Variants of a minibinder against a CRISPR-associated protein

The target is a CRISPR-associated protein from Bacteroidota, or possibly a single domain of it.

Target sequence: MLINLSNHPFSSWPENQQQAAIKQYGEVTDLPFPHIDPSADHDQVLMLAEDHLSKIRKMPPATVHLMGELTFCFILAGLLRKDGIPCVSSTTRREVVMHHNVKTAVFEFVKFRPYY

Starting minibinder, 72 residues: MRGRLIFTVEAPEELQEAFAREFDRLLDFAEANFSDVMKSEEGWREFRPVAEARMAELERKFGVTIEMERIQ

Predicted structure:
């Protein structure tokens, strides 16, 4: 099972990324990414990360797909690591090819990469 | 079907070094927004006019035509 903790629900993912998640993890369940107040201090972000860890602990055993605001993601990934919960992010490739004087740049999803 | 964001441009070889530097900045912007562009209509709506404005500036400066396509 994959818990999608990101700003984008699984239903909105490109088809190839959806299929990769299903193939690797089976079911995908969305957990909405929280709003991170730009003026929040470290302790406020830590409390929010602990709240989300608590929600994840109540769900069936899963890998967490985590993408979003950097400070929240860093703190939560550390908490998940401490609990032995696998955590991944999505990667993107930039491919640039030249043919004669035509330059083509293509961006696409590649894989889920572990934080640890 | 593979989700992709694609930019295509024809640039004469005599322009390629200066153009490449400016075009790479456009590509950096696209890479930073790729997830939002591919996963959200709001993200695409916000990204598209900014990207097109940057493309138009490059087109005027270098006399080229840049095409952008989002494939879902």
């Amino acid at each position: 099972m994959l818990i999608n903790l990101s700003n984008h629900p699984f239903s909105s993912w490109p088809e190839n990324q959806q299929q990769a998640a299903i193939k690797q993890y089976g079911e995908v369940t969305d957990l909405p990414f929280p709003h991170i107040d730009p003026s929040a201090d470290h302790d406020q972000v830590l409390m929010l990360a602990e709240d989300h860890l608590s929600k994840i602990r109540k769900m069936p055993p899963a890998t967490v797909h985590l993408m979003g605001e950097l400070t929240f993601c860093f703190i939560l990934a550390g908490l998940l690591r401490k609990d032995g919960i696998p955590c991944v992010s999505s990667t993107t490739r930039r491919e640039v090819v030249m043919h004669h004087n035509v330059k083509t740049a293509v961006f696409e999803f590649v894989k889920f990469r572990p934080y640890y | 079907m593979r989700g992709r964001l694609i930019f295509t441009v024809e640039a004469p070889e005599e322009l390629q070094e200066a153009f490449a530097r400016e075009f790479d900045r456009l590509l950096d912007f696209a890479e930073a927004n790729f997830s939002d562009v591919m996963k959200s209509e709001e993200g695409w709506r916000e990204f598209r006019p900014v990207a097109e404005a940057r493309m138009a500036e490059l087109e005027r400066k270098f006399g080229v035509t840049i095409e952008m396509e989002r494939i879902q």

All structures and effects on binding described here come from computed models of the complex, not from measurements.

The first mutant carries K39F, in the binder's first helix, and scores far below the starting design, which serves as the baseline. Binder Lys39 lies against target His8 and Trp13 and makes a backbone hydrogen bond with target Ser12. With phenylalanine there, the binder cannot be placed reliably on the target. An aromatic ring might seem a good partner for histidine and tryptophan, but it is broad, rigid and uncharged, and this site probably suits the slender, flexible, positive side chain of lysine. The replacement is dropped.

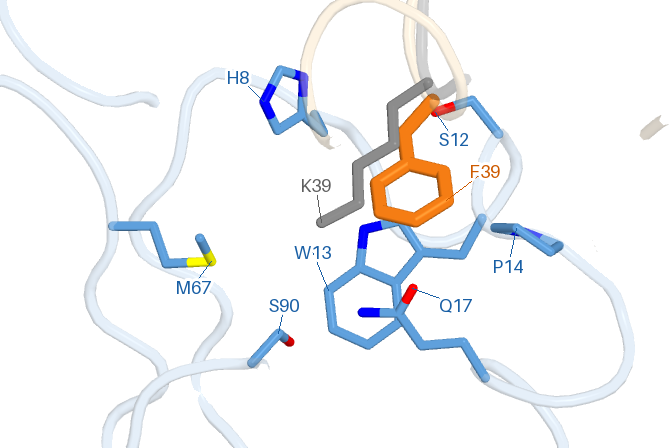
Binder K39F, with the old side chain in gray, the new one in orange, and target residues including His8, Ser12 and Trp13 in blue. Only one of the repeated predictions is pictured each time, with dashes for its possible hydrogen bonds; the description keeps to bonds found in a majority of the models.

G3I, in the loop before the binder's first strand, greatly reduces predicted binding. Binder Gly3 forms a backbone hydrogen bond with target Asn16, whereas the isoleucine mutant yields no trustworthy model of the complex. Glycine lets a backbone approach its partner closely and take angles that other residues resist, and a bulky, branched side chain could interfere with either. Gly3 stays.

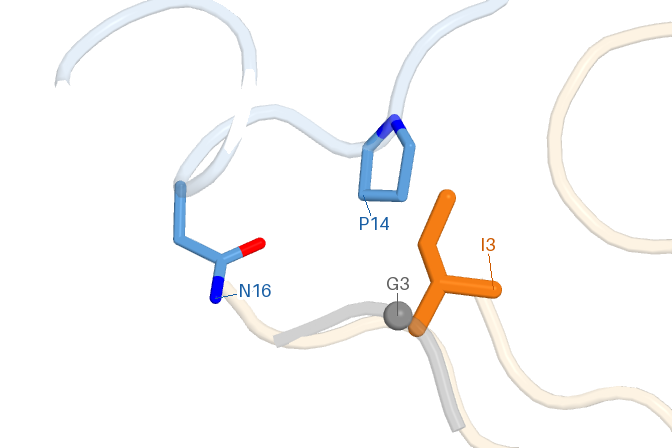
Binder G3I beside target Pro14 and Asn16.

Within the first strand, F7G is computed to be strongly unfavorable. Binder Phe7 pairs its backbone with that of target Ala105, as neighboring strands do in a β-sheet, and rests its ring on target Phe107. The glycine mutant has no dependable placement. It lacks the ring and is also a poor strand former, so the replacement probably costs both hydrophobic packing and the shape needed for pairing. It is not kept.

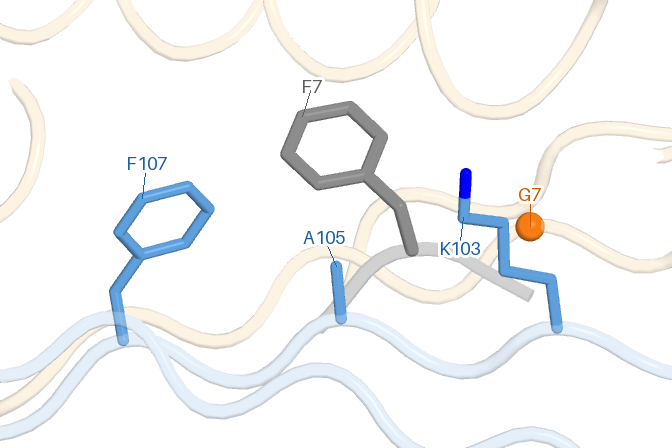
The F7G mutant laid onto the earlier design's pose, with target Lys103, Ala105 and Phe107.

Computed binding also falls steeply with V9W, two residues further along. In the baseline, binder Val9 is hydrogen bonded to target Lys103, main chain to main chain; with tryptophan, the arrangement of the complex becomes uncertain. Side chains alternate between the faces of a strand, so position 9 should point the same way as binder Phe7. A large indole may not fit on that face without pushing the paired strands apart. The baseline retains valine.

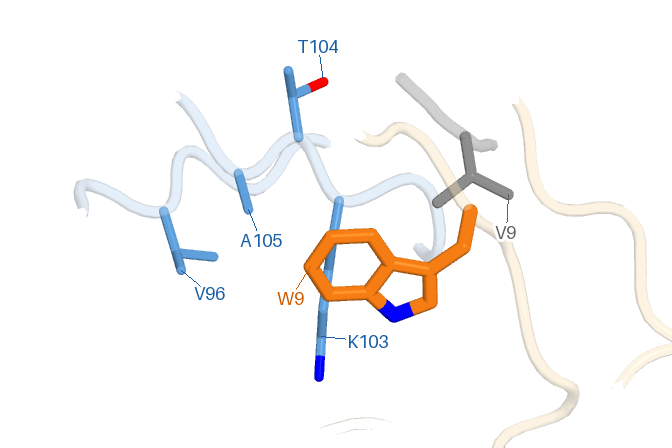
Binder V9W among target Val96, Lys103, Thr104 and Ala105.

G3N puts a polar residue in the binder's opening loop, and the predicted effect is strongly negative. The model is too uncertain to show whether the backbone hydrogen bond to target Asn16 survives. Asparagine tolerates some of the unusual backbone angles open to glycine, yet it fares as poorly as isoleucine. This suggests that the difficulty lies in having a side chain here, whatever its polarity. The mutant is set aside.

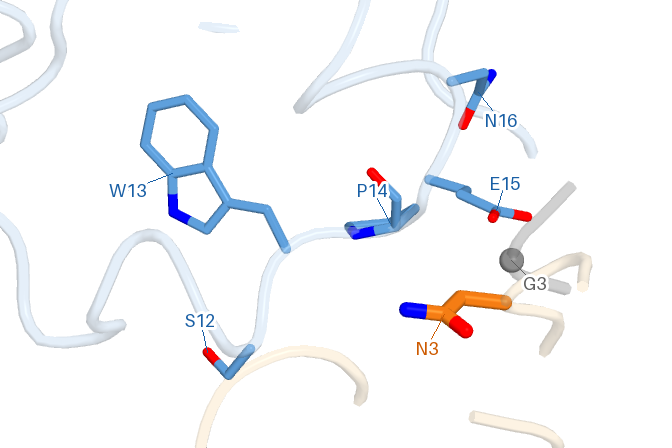
Binder G3N next to the target segment from Ser12 to Asn16.

At the binder's amino terminus, M1G improves predicted binding. Binder Met1 only grazes target Glu15 and Asn16. Gly1 makes a backbone hydrogen bond with Glu15, and its main chain also bonds with that of Asn16. Removing the long side chain plausibly lets the end of the binder settle against this helical part of the target, exchanging a loose contact for directed polar ones. The M1G mutant becomes the baseline.

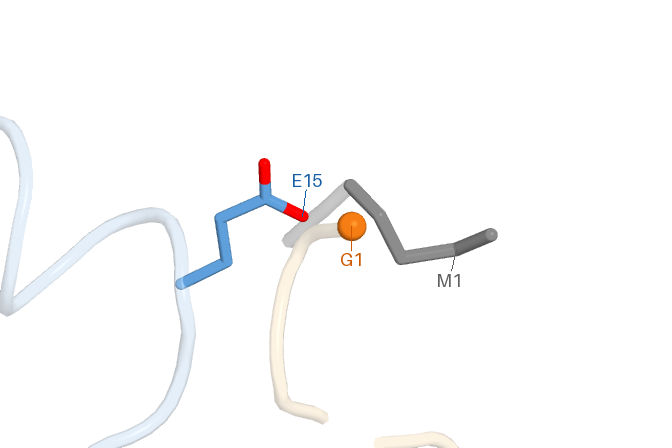
Binder M1G with target Glu15.

A11S, in the loop after the first strand, leaves predicted binding essentially unchanged. Both alanine and serine at binder position 11 form a hydrogen bond between their backbone and that of target Asn101. The added hydroxyl finds no new partner on the target, which is consistent with a neutral result. The baseline continues with M1G alone.

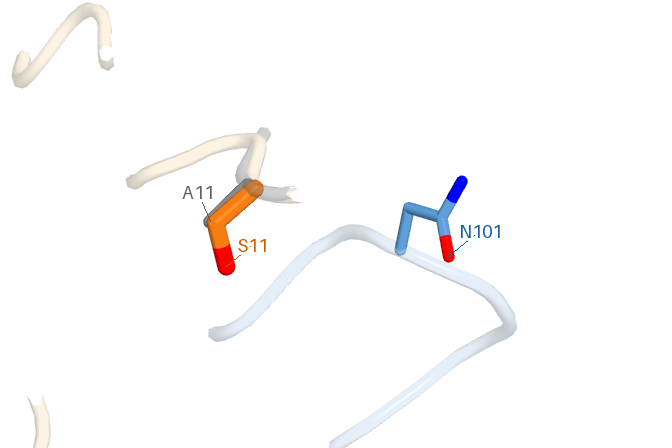
Binder A11S near target Asn101.

The helix mutant K39H scores far below the baseline. In the baseline model, binder Lys39 sits against target His8, Trp13 and Pro14, with its backbone hydrogen bond to Ser12. Histidine preserves all of these and adds a hydrogen bond to target Gln17, so the contacts do not explain the loss. Being shorter and mostly neutral, histidine may lack the reach or charge of lysine. An extra hydrogen bond does not guarantee a better prediction, and K39H is discarded.

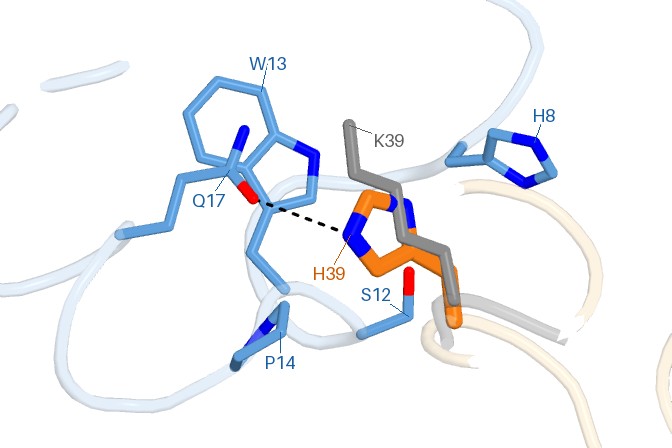
Binder K39H with target His8, Ser12, Trp13, Pro14 and Gln17.

With E13N, at the beginning of the binder's first helix, the predicted effect is neutral. Binder Glu13 has only a marginal contact with target Asn101, and Asn13 has no consistent contact with the target at all. Elsewhere, a salt bridge appears between binder Arg4 and target Glu108, without a net benefit. Position 13 seems peripheral, and the replacement is not carried forward.

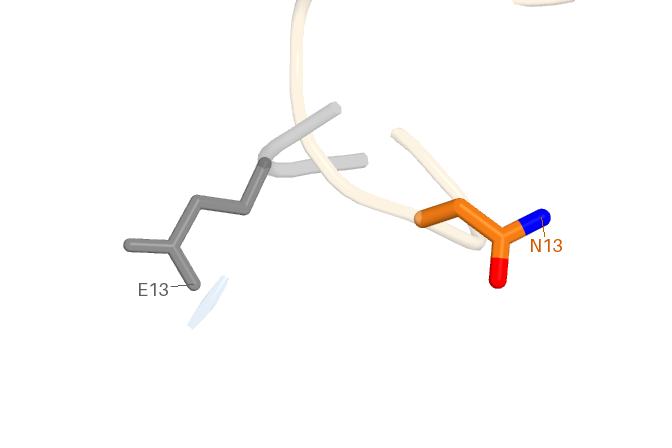
Binder E13N, with the old binder laid onto the new pose and no target residue near enough to draw.

Computed binding goes down with T8W, in the first strand. Binder Thr8 brushes target Val102, Lys103 and Thr104, while tryptophan makes firmer contact with Thr104 alone. That added packing does not account for the decline. One possibility is that threonine, which branches at its β-carbon and favors an extended backbone, supports the paired strand better than a large ring does. Thr8 remains.

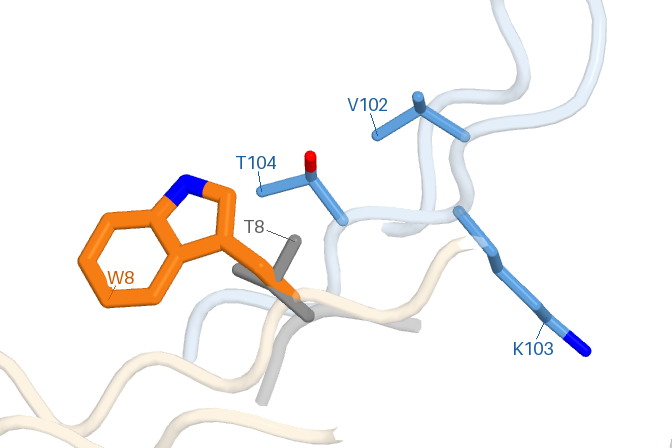
Binder T8W across from target Val102, Lys103 and Thr104.

E10F, at the end of the same strand, scores about level with the baseline. Binder Glu10 leans on target Val102, and phenylalanine does likewise. Binder Glu13 also comes into contact with target His100. The methylene groups of glutamate may already supply all the nonpolar surface that this valine can use, leaving little for a ring to add. The replacement is not adopted.

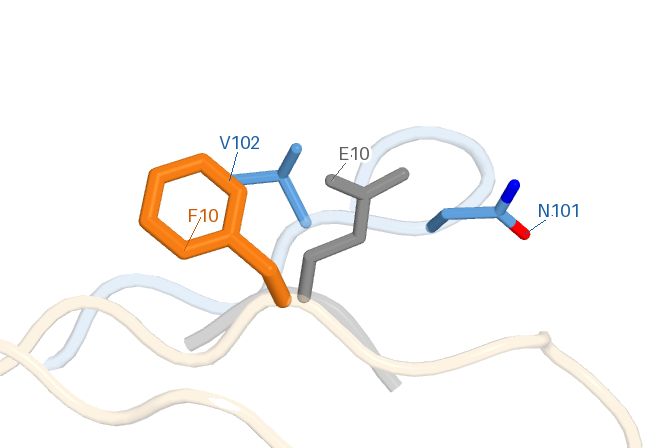
Binder E10F beside target Asn101 and Val102.

In the binder's first helix, A30V sharply reduces predicted binding. Binder Ala30 fits against target Phe107, and the valine mutant gives no reliable bound arrangement. Binder Leu5, Phe7, Leu27, Glu31 and Phe34 gather around the same target residue, so there is probably room for a methyl group and little more. Valine is also less suited to a helix than alanine. The baseline keeps Ala30.

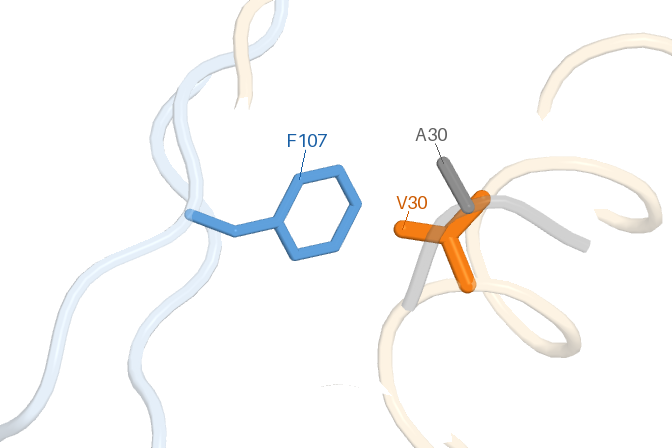
Binder A30V with target Phe107.

The loop replacement A11V is computed to be favorable. Binder Val11 keeps the main-chain hydrogen bond that alanine makes with target Asn101. The new contacts arise in the nearby helix, where binder Gln16 now lies against target Met98 and hydrogen bonds to Asn101. Since serine at position 11 makes little difference, the branched, nonpolar bulk of valine may be what steadies the turn from strand to helix and brings Gln16 into reach. A11V joins M1G in the baseline.

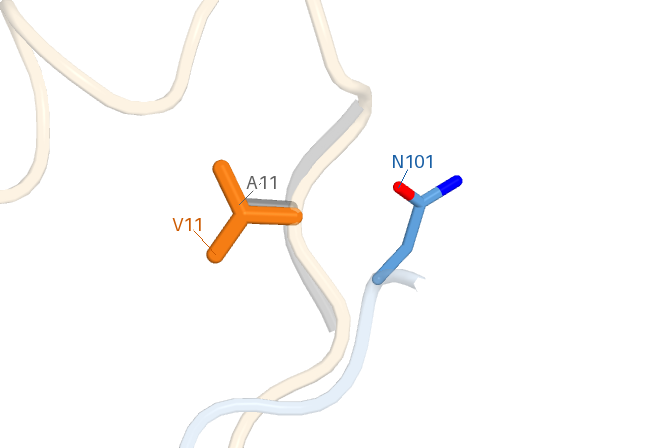
Binder A11V next to target Asn101.

G3K brings a long, positive side chain into the opening loop, and computed binding drops a long way. In place of the complex in which binder Gly3 hydrogen bonds to target Asn16, there is only an uncertain model. Hydrophobic, neutral polar and charged replacements thus behave alike, which points to a need for the small size or backbone freedom of glycine. The mutant is rejected.

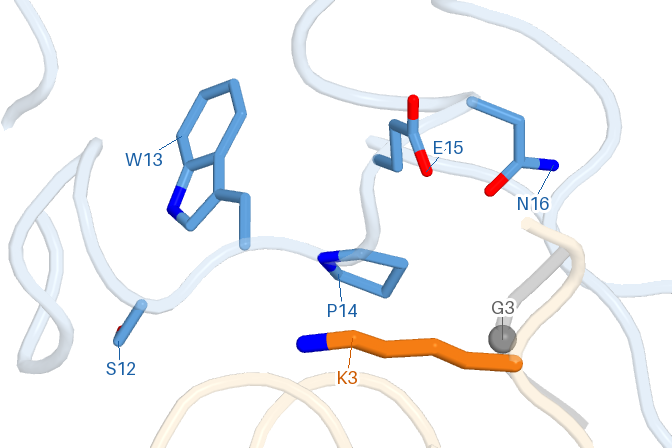
Binder G3K alongside target Ser12, Trp13, Pro14, Glu15 and Asn16.

For S35D, in the first helix, the predicted effect is positive. Binder Ser35 makes only glancing contact with target His8, and Asp35 is just as lightly engaged with His8 and with target Met67. Such faint contacts do not explain the gain, although a carboxylate might offer some electrostatic attraction near a histidine. S35D is added to the baseline.

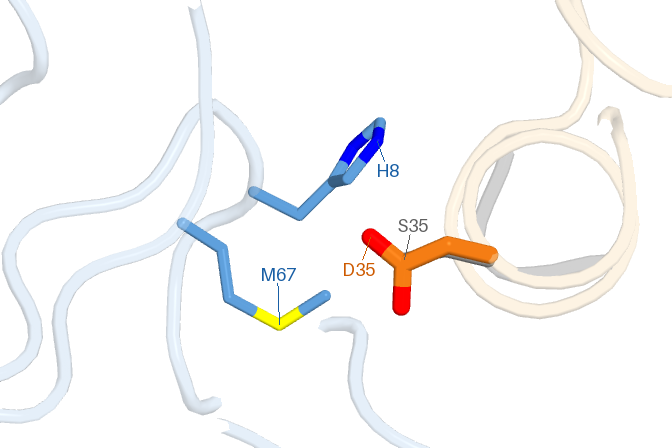
Binder S35D near target His8 and Met67.

K39E reverses a charge on the same helix and scores far below the new baseline. Binder Glu39 still touches target His8 and Trp13 and gains a hydrogen bond to Gln17, but it loses lysine's contact with Pro14 and the backbone hydrogen bond to Ser12. Elsewhere, binder Asp35 settles onto target Met67 and binder Ser40 onto target His8, while binder Arg2 loses its packing against target Asn16. Phenylalanine, histidine and glutamate all lack lysine's combination of a long, flexible chain and a positive tip, which is a plausible common reason for their results. Lys39 is retained.

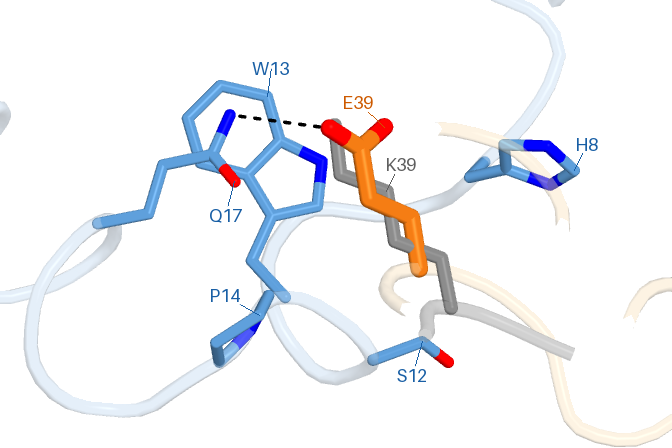
Binder K39E with target His8, Ser12, Trp13, Pro14 and Gln17.

The highest-ranked design of the series combines M1G, A11V and S35D. Its predicted binding is far better than that of the starting design, and its interface is modelled with confidence.

Final sequence: GRGRLIFTVEVPEELQEAFAREFDRLLDFAEANFDDVMKSEEGWREFRPVAEARMAELERKFGVTIEMERIQ

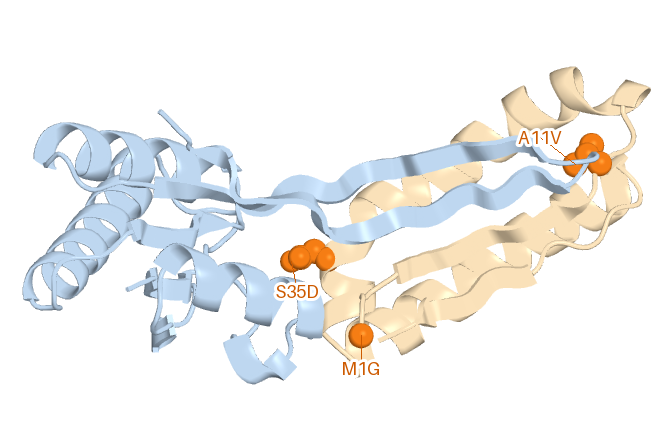
The whole final complex, with the target in pale blue, the binder in pale orange, and the side chains that differ from the start as orange spheres.

Against this target, the predictions favor a binder that lays a strand alongside the target's own, pairing the backbones of binder Leu5, Phe7, Val9 and Val11 with target Phe107, Ala105, Lys103 and Asn101, respectively. Among the residues compared, they prefer aromatic phenylalanine at binder position 7 and compact, β-branched side chains at 8, 9 and 11. Binder positions 10 and 13 each tolerate the replacement tried.

The binder's helix completes a largely hydrophobic cluster around target Phe107, with Leu27, Phe34 and a small alanine at position 30. Salt bridges flank it, from binder Asp28 and Glu31 to target Arg94 and from binder Arg2 to target Glu108, though no mutant tests their importance. Facing the target stretch from His8 to Asn16, the favored binder residues are glycine at 1 and 3, aspartate at 35 and lysine at 39. The changes to avoid in the binder, as far as these predictions go, are a side chain at position 3, glycine at 7, tryptophan at 8 or 9, added bulk at 30, and an aromatic or acidic residue in place of Lys39.